# Editing a minibinder against RecX

The target was the regulatory protein RecX from a Marinimicrobia bacterium, possibly a single domain of it.

Target sequence: MGRMWKLTHKIQSIVPQKKRKNRFTVTLESGDVFGISGDVLISNPLDAGQTLTKKALKHLKRIETRQQIKIRILRLLSYRQRSRAEVLTLLKRKGYIEDDIVPVLDKLDSKGYMDDKAFAKMYASYLIKKQSLGRMAVKHKFSQHQIPHDLLNSILDELYVTYPPEKTVQQIMDKRISVRGNSLKEMKKLVNLLKRKGFRWQDIEPILNTVKWGP

Starting minibinder, 90 residues: SILEELLEGLERVLAELRERRKRSPSVIVEVTSDNFFFFAQAKGNRLLLFIIYSDDDDDDDDPPLYMFAIDLDELERMIERVREAVRRQR

Computed backbone of the complex, before any changes:
């Protein structure tokens, strides 16, 4: 047969992979092979002998790439909650392109996995209520989570209206005095602690002035 | 125990969600205990549950955080699994 070969996307076989359950090897008559997950096959059925257009094959491979992205995102989230920006950065380092990552993030976000605002509210509430932190320390804790500064500032403004820093400073001071006393040395240690917890002098000074510090 | 504290916290979250959802389709519930911080947000038919385990050790700035995108039935099943684990521990 002396005919020139046309590029063909006719499926020769679809065979389960030995090492990976729920993964299949698709072999084209051209000899090209690619892997595909069972989840993609269920949503995009294929049969041996089926011919795919070049466009359809490219689309199928892109669906499979996005399935792999989804699996990686879910694995990352199973270790700890991560922001949308964190996930995007990590996947770009793995070699995925943003045009494939963003649609997957959007879908997972619609399912409630990727809610930057909910995460920021949760974590800020934890840091303020459970860890008794001032604004500067809370912002420092968020530096690793890539939350937009405007979103975080808005959340903190709301939280610190409800949980005024001066009340928290008062609670910390009262507890520490009850254990350690009110010497001048202990006052200086308390101020250092409060500064490390992220409170500003304007939050600290009025509360310190309510106590008569000893020698 | 830690498991008993987890169980009690989850039960409080469920109770608060049931009560507050009577008044509003969108609610936030926060529960704090000695070692846990629970934060639950109901959003449409979905519940987003965050759990932070903090043993009050200041060595690590990022305590373990767990996130579950579930519904109330799934939360109830989670509670029952934890309850069973508590029984086996005793």

The site was a largely helical face of RecX, including Ala118, Phe119, Met122, Ser125, Tyr126, Lys129 and Lys130, beside a loop running from Gly112 to Asp115. The binder met it with four strands and their loops. Nothing was measured in a laboratory: every structure and outcome here was computed. Each variant was made from the best design so far, called the parent sequence, and compared with it.

## The first two strands and nearby loops

The E30A variant was predicted to be a far weaker binder than the parent sequence. On binder strand 1, Glu30 had formed a hydrogen bond to the target's Ser125 and a salt bridge with its Lys129. With alanine, no reliable binding arrangement emerged. A methyl group can make neither interaction, so the carboxylate was probably an anchor. Glu30 stayed.

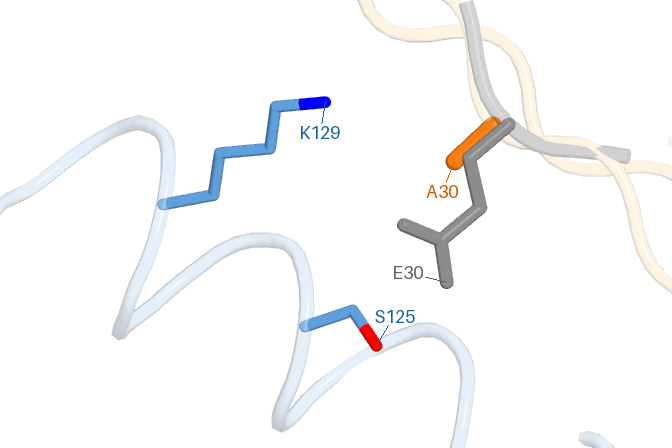
E30A near the target's Ser125 and Lys129, with the old side chain gray, the new one orange and target residues blue. Throughout, dashed lines are the polar contacts of just the one model drawn; some don't hold up in repeat predictions, and the text doesn't count them.

Predicted binding by the T32I variant surpassed that of the parent sequence. Thr32, also on strand 1, had rested against the target's Lys130. Isoleucine lay against Lys129 instead, the binder shifted, and its Phe37 reached Lys130. Lysine has a hydrocarbon stem beneath its charged tip, which may have suited the longer, nonpolar side chain. T32I was carried forward.

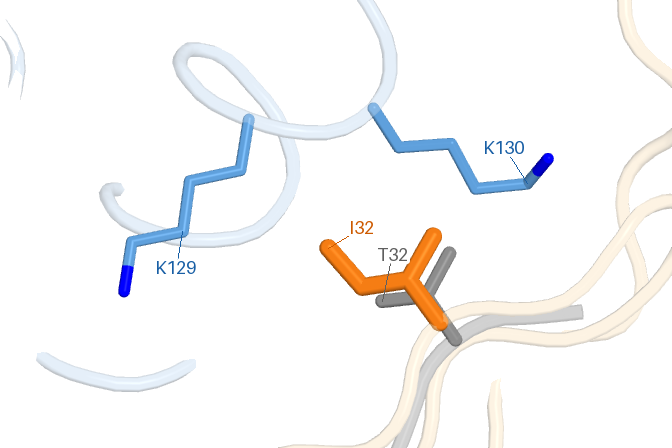
T32I with the target's Lys129 and Lys130.

The binder bearing F37V was predicted to underperform the parent sequence by a wide margin. From strand 2, Phe37 had covered the target's Ser125, Tyr126 and Lys130, whereas the valine variant could not be placed with confidence. Valine was probably too small to replace the broad ring, and the edit was dropped.

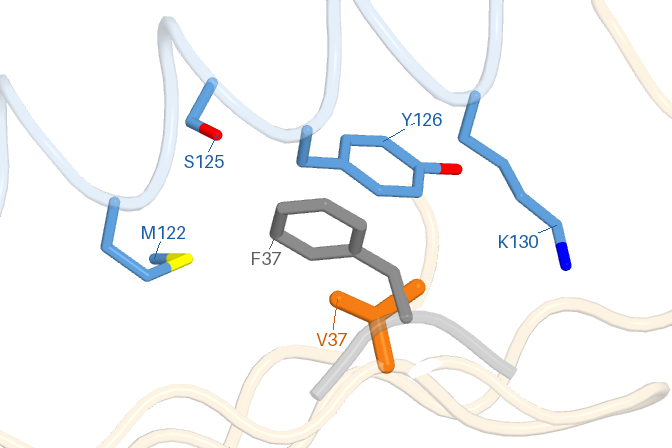
F37V with the target's Met122, Ser125, Tyr126 and Lys130.

With D56N, predicted affinity was neither raised nor lowered. Neither residue at this binder loop position held a consistent contact with RecX. The binder did move: Phe50 and Leu65 met the target's Gln81, Asp62 hydrogen-bonded to the target's Tyr123, and Phe37 left the target's Lys130. These rearrangements brought no net benefit, and Asp56 remained.

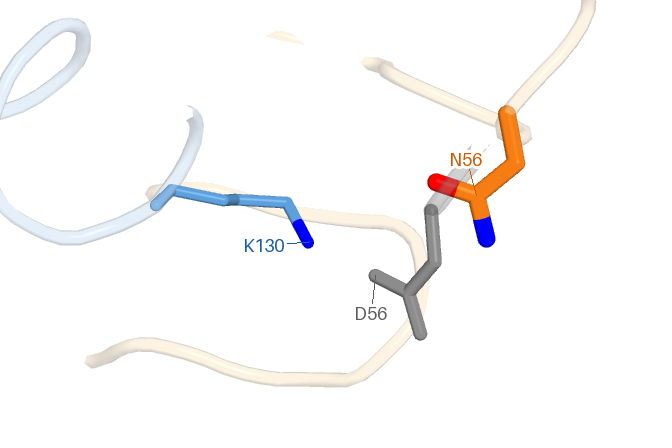
D56N with the target's Lys130.

Swapping in L17A and N35S together left an equally good binder in the prediction. Position 17, in the binder's first helix, had no lasting target contact with either residue, and loop position 35 only grazed the target's Lys130 before and after. There seemed to be little at the interface to gain or lose. Neither edit was kept.

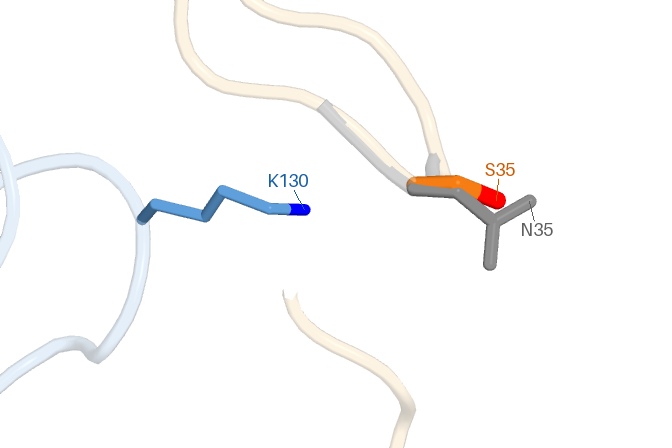
N35S near the target's Lys130, with the old binder laid onto the new pose.

The I32V variant was modelled as a weaker binder than the parent sequence. Ile32 had leaned on the target's Lys129, but valine merely brushed Lys130. As the binder shifted, its Leu65 gained the target's Gln81 and its Phe37 lost Lys130. Valine and threonine are similar in size and both fared worse than isoleucine, suggesting that reach mattered here as well as nonpolar character. Ile32 stayed.

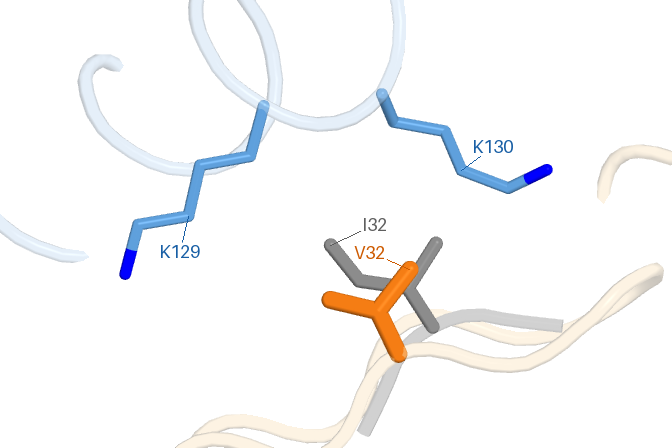
I32V with the target's Lys129 and Lys130.

## The middle of the sheet

Computed binding by the F39S variant exceeded that of the parent sequence. On strand 2, Phe39 had pressed against the target's Lys121 and Met122, and serine retained only Met122. The binder repositioned, however. Its Gln41 now touched the target's Ala118 and hydrogen-bonded to that residue's backbone, while its Leu48 reached the target's Gly112. The ring may have been propping the sheet away from a better fit, so a large side chain in contact is not necessarily helping. F39S joined the parent sequence.

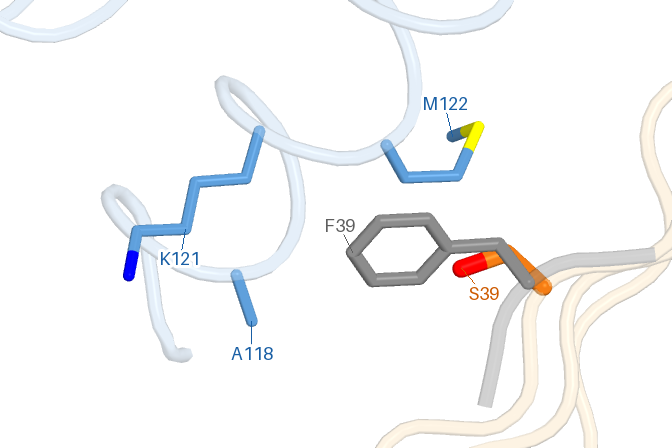
F39S with the target's Ala118, Lys121 and Met122.

The binder bearing F37L and L65F was predicted to fall far short of the parent sequence. Phe37 had lain across the target's Ser125, Tyr126 and Lys130, and Leu65, on strand 4, against the target's Gln81 and Met122. The variant had no dependable pose. Losing the ring at 37 would fit the F37V result, but crowding at 65 could also have contributed, and the two could not be separated. Both were discarded.

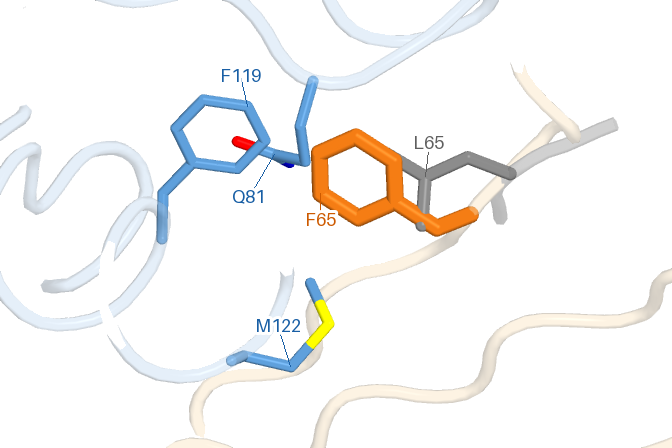
L65F with the target's Gln81, Phe119 and Met122.

With Q41M and M67W together, predicted affinity rose above that of the parent sequence. On strand 2, Met41 gave up the glutamine's contacts with the target's Ala118 and settled against Met122. On strand 4, Met67 had touched the target's Tyr113, whereas Trp67 spread over Asp115, Ala118, Phe119 and Met122 and hydrogen-bonded to the Gly112 backbone. Tryptophan offers both a wide nonpolar face and an NH donor, which plausibly suited this meeting of loop and helix.

Elsewhere, the binder's Lys43 gained a salt bridge with the target's Asp109, a hydrogen bond to its backbone and contact with Gly112. The binder's Ile52 and Leu65 left the target's Met122, and Leu65 also left Gln81. Neither edit could take sole credit, and both were carried forward.

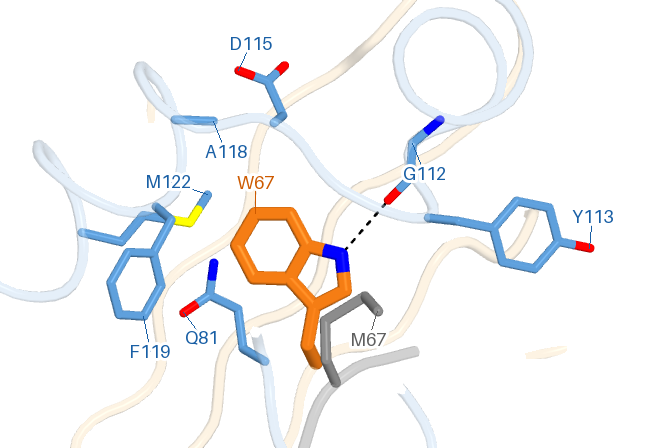
M67W with the target's Gln81, Gly112, Tyr113, Asp115, Ala118, Phe119 and Met122.

Swapping in F50P left a much poorer predicted binder. Phe50, on strand 3, had nestled against the target's Phe119, Met122 and Tyr123, and with proline the complex could not be modelled confidently. Proline removes both the aromatic ring and the backbone NH used in strand pairing, so the cause may have been lost packing, a disturbed sheet or both. Phe50 was retained.

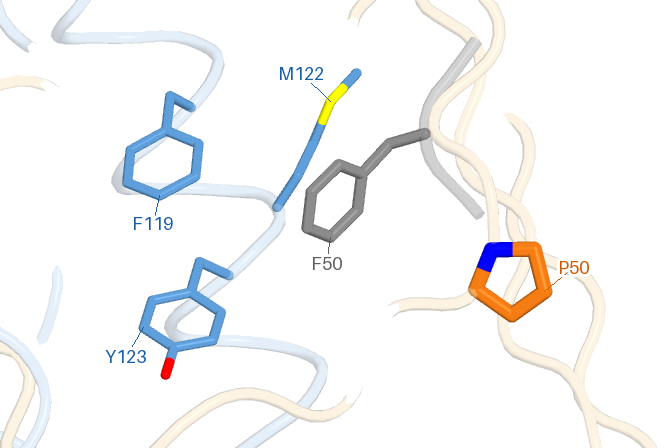
F50P with the target's Phe119, Met122 and Tyr123, the variant laid onto the earlier design's pose.

## Strands 2 to 4, around the target's Gly112 and Met122

The K43N variant was computed to bind far more weakly than the parent sequence. From strand 2, Lys43 had formed salt bridges with the target's Asp109 and Asp115, hydrogen-bonded to the Asp109 backbone and lain against Ser110 and Gly112. Asparagine made no persistent contact. The binder's Ile52 and Leu65 also lost the target's Tyr123, and its Trp67 lost the bond to Gly112. A short, neutral side chain apparently could not serve this acidic patch, so Lys43 stayed.

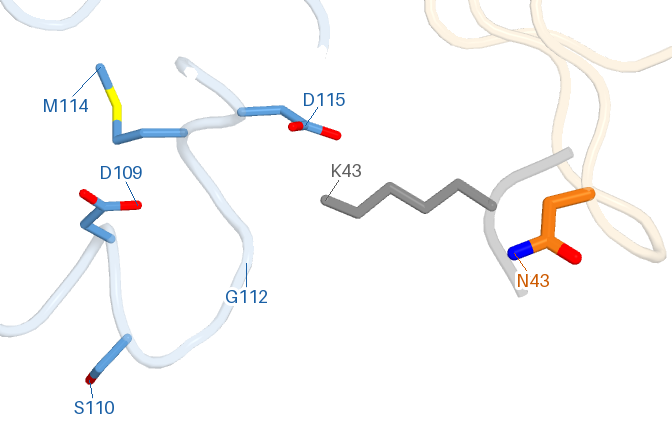
K43N with the target's Asp109, Ser110, Gly112, Met114 and Asp115.

Predicted binding by the A40V variant trailed far behind that of the parent sequence. Either residue at this strand 2 position only skimmed the target's Met122, and the binder's Lys43 lost its hydrogen bond to the target's Asp109 backbone. The contacts did not explain so large a drop, although extra bulk might have strained the binder's own fold. The edit was dropped.

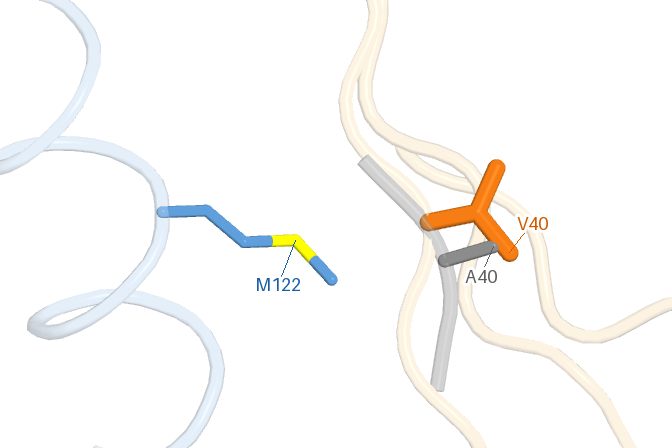
A40V with the target's Met122.

The binder bearing A69P performed like the parent sequence in the prediction. On strand 4, Ala69 had touched the target's Gly112. Proline touched Tyr113 as well, while the binder's Leu65 lost the target's Tyr123. This stretch of backbone seemed to accommodate proline, but with no advantage, so Ala69 remained.

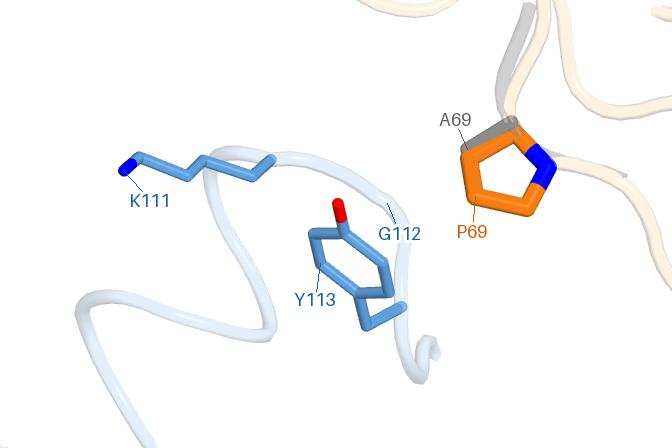
A69P with the target's Lys111, Gly112 and Tyr113.

With L48V, predicted affinity was sharply lowered. Leu48, on strand 3, had sat against the target's Gly112, whereas valine met only Met122. The binder's Lys43 also lost Gly112, along with its salt bridge and hydrogen bond to the target's Asp109. Valine may have been too short to support the fit against this loop. Leu48 was kept.

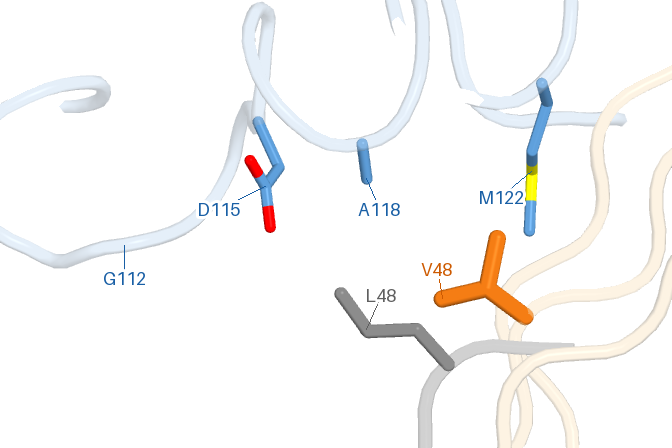
L48V with the target's Gly112, Asp115, Ala118 and Met122.

Swapping in L48I gave a stronger predicted binder than the parent sequence. Isoleucine kept leucine's contact with the target's Gly112 and added Met122. The binder's Trp67 exchanged Met122 for the target's Met114 and a hydrogen bond to the Tyr113 backbone. The binder's Asp62 gained a salt bridge with the target's Lys141, while its Phe37 lost Lys130. Isoleucine branches near the backbone like valine but is as large as leucine, and that combination probably let it span both surfaces. L48I was carried forward.

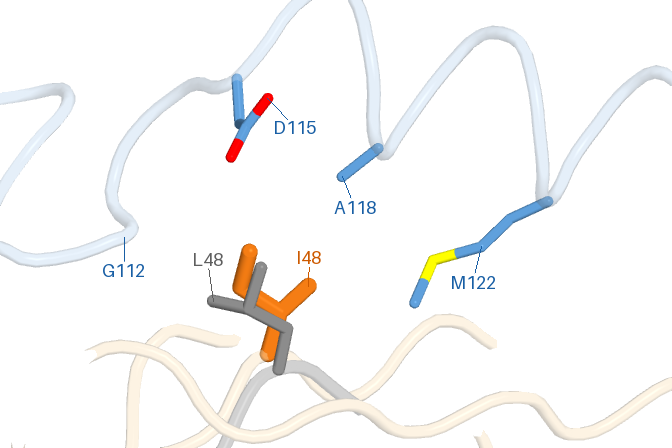
L48I with the target's Gly112, Asp115, Ala118 and Met122.

The M41H variant was predicted to be a weaker binder than the parent sequence. Met41 had by then been touching the target's Ala118 and Met122, and histidine kept only Met122. The binder's Lys43 also let go of the target's Asp109 and Ser110. A rigid, polar ring probably fitted this nonpolar spot less well than flexible methionine. Met41 stayed.

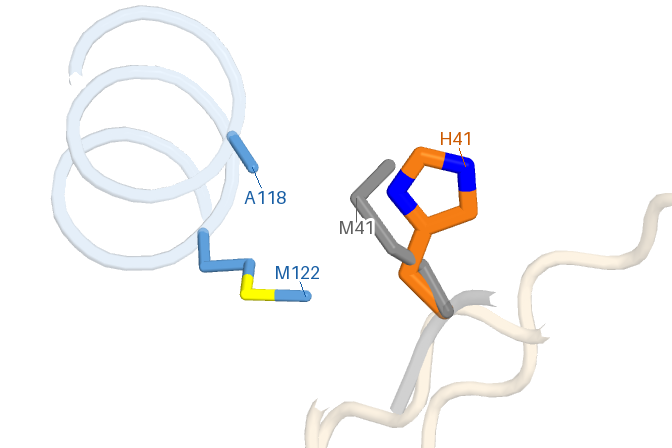
M41H with the target's Ala118 and Met122.

## The loop after strand 1

Modelled binding by the S33N variant resembled that of the parent sequence. Both serine and asparagine hydrogen-bonded to the target's Lys130 through the binder's backbone, which likely explains why the side chain mattered little. The edit was not kept.

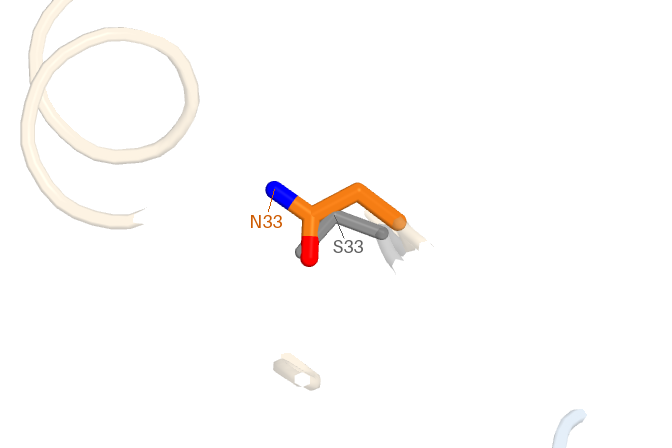
S33N, with no target residue close enough to be drawn.

## The best design

The best design overall carried T32I, F39S, Q41M, L48I and M67W. Its predicted binding was far better than that of the starting design, and its interface was modelled with confidence.

Final sequence: SILEELLEGLERVLAELRERRKRSPSVIVEVISDNFFFSAMAKGNRLILFIIYSDDDDDDDDPPLYWFAIDLDELERMIERVREAVRRQR

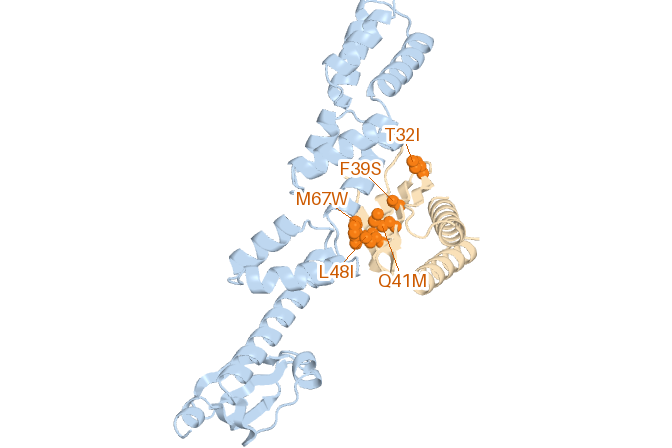
The whole final complex, with the target pale blue, the binder pale orange and side chains that differ from the start as orange spheres.

## What this target wants from a binder

The predictions favored a nonpolar center flanked by charged anchors. On one side, an acidic residue at binder position 30 paired with the target's Ser125 and Lys129. On the other, a long basic residue at 43 reached the target's Asp109 and Asp115. Several nearby edits that lowered predicted binding also disturbed Lys43's hold on Asp109, making that contact worth watching.

Between these anchors, the favored binder had phenylalanine at 37 against the target's Tyr126 and at 50 against Phe119, Met122 and Tyr123. It had isoleucine at 32 along the target's lysine stems and at 48 between Gly112 and Met122. Small serine did better than phenylalanine at 39. Methionine at 41 and tryptophan at 67 were favored as a pair, with the tryptophan covering the target's loop and helix and bonding to the loop's backbone.

The predictions argued against removing either charged anchor, against valine at binder positions 32, 37, 40 or 48, and against histidine at 41 or proline at 50. Positions 17, 33, 35, 56 and 69 tolerated the substitutions tried but showed no predicted gain from them.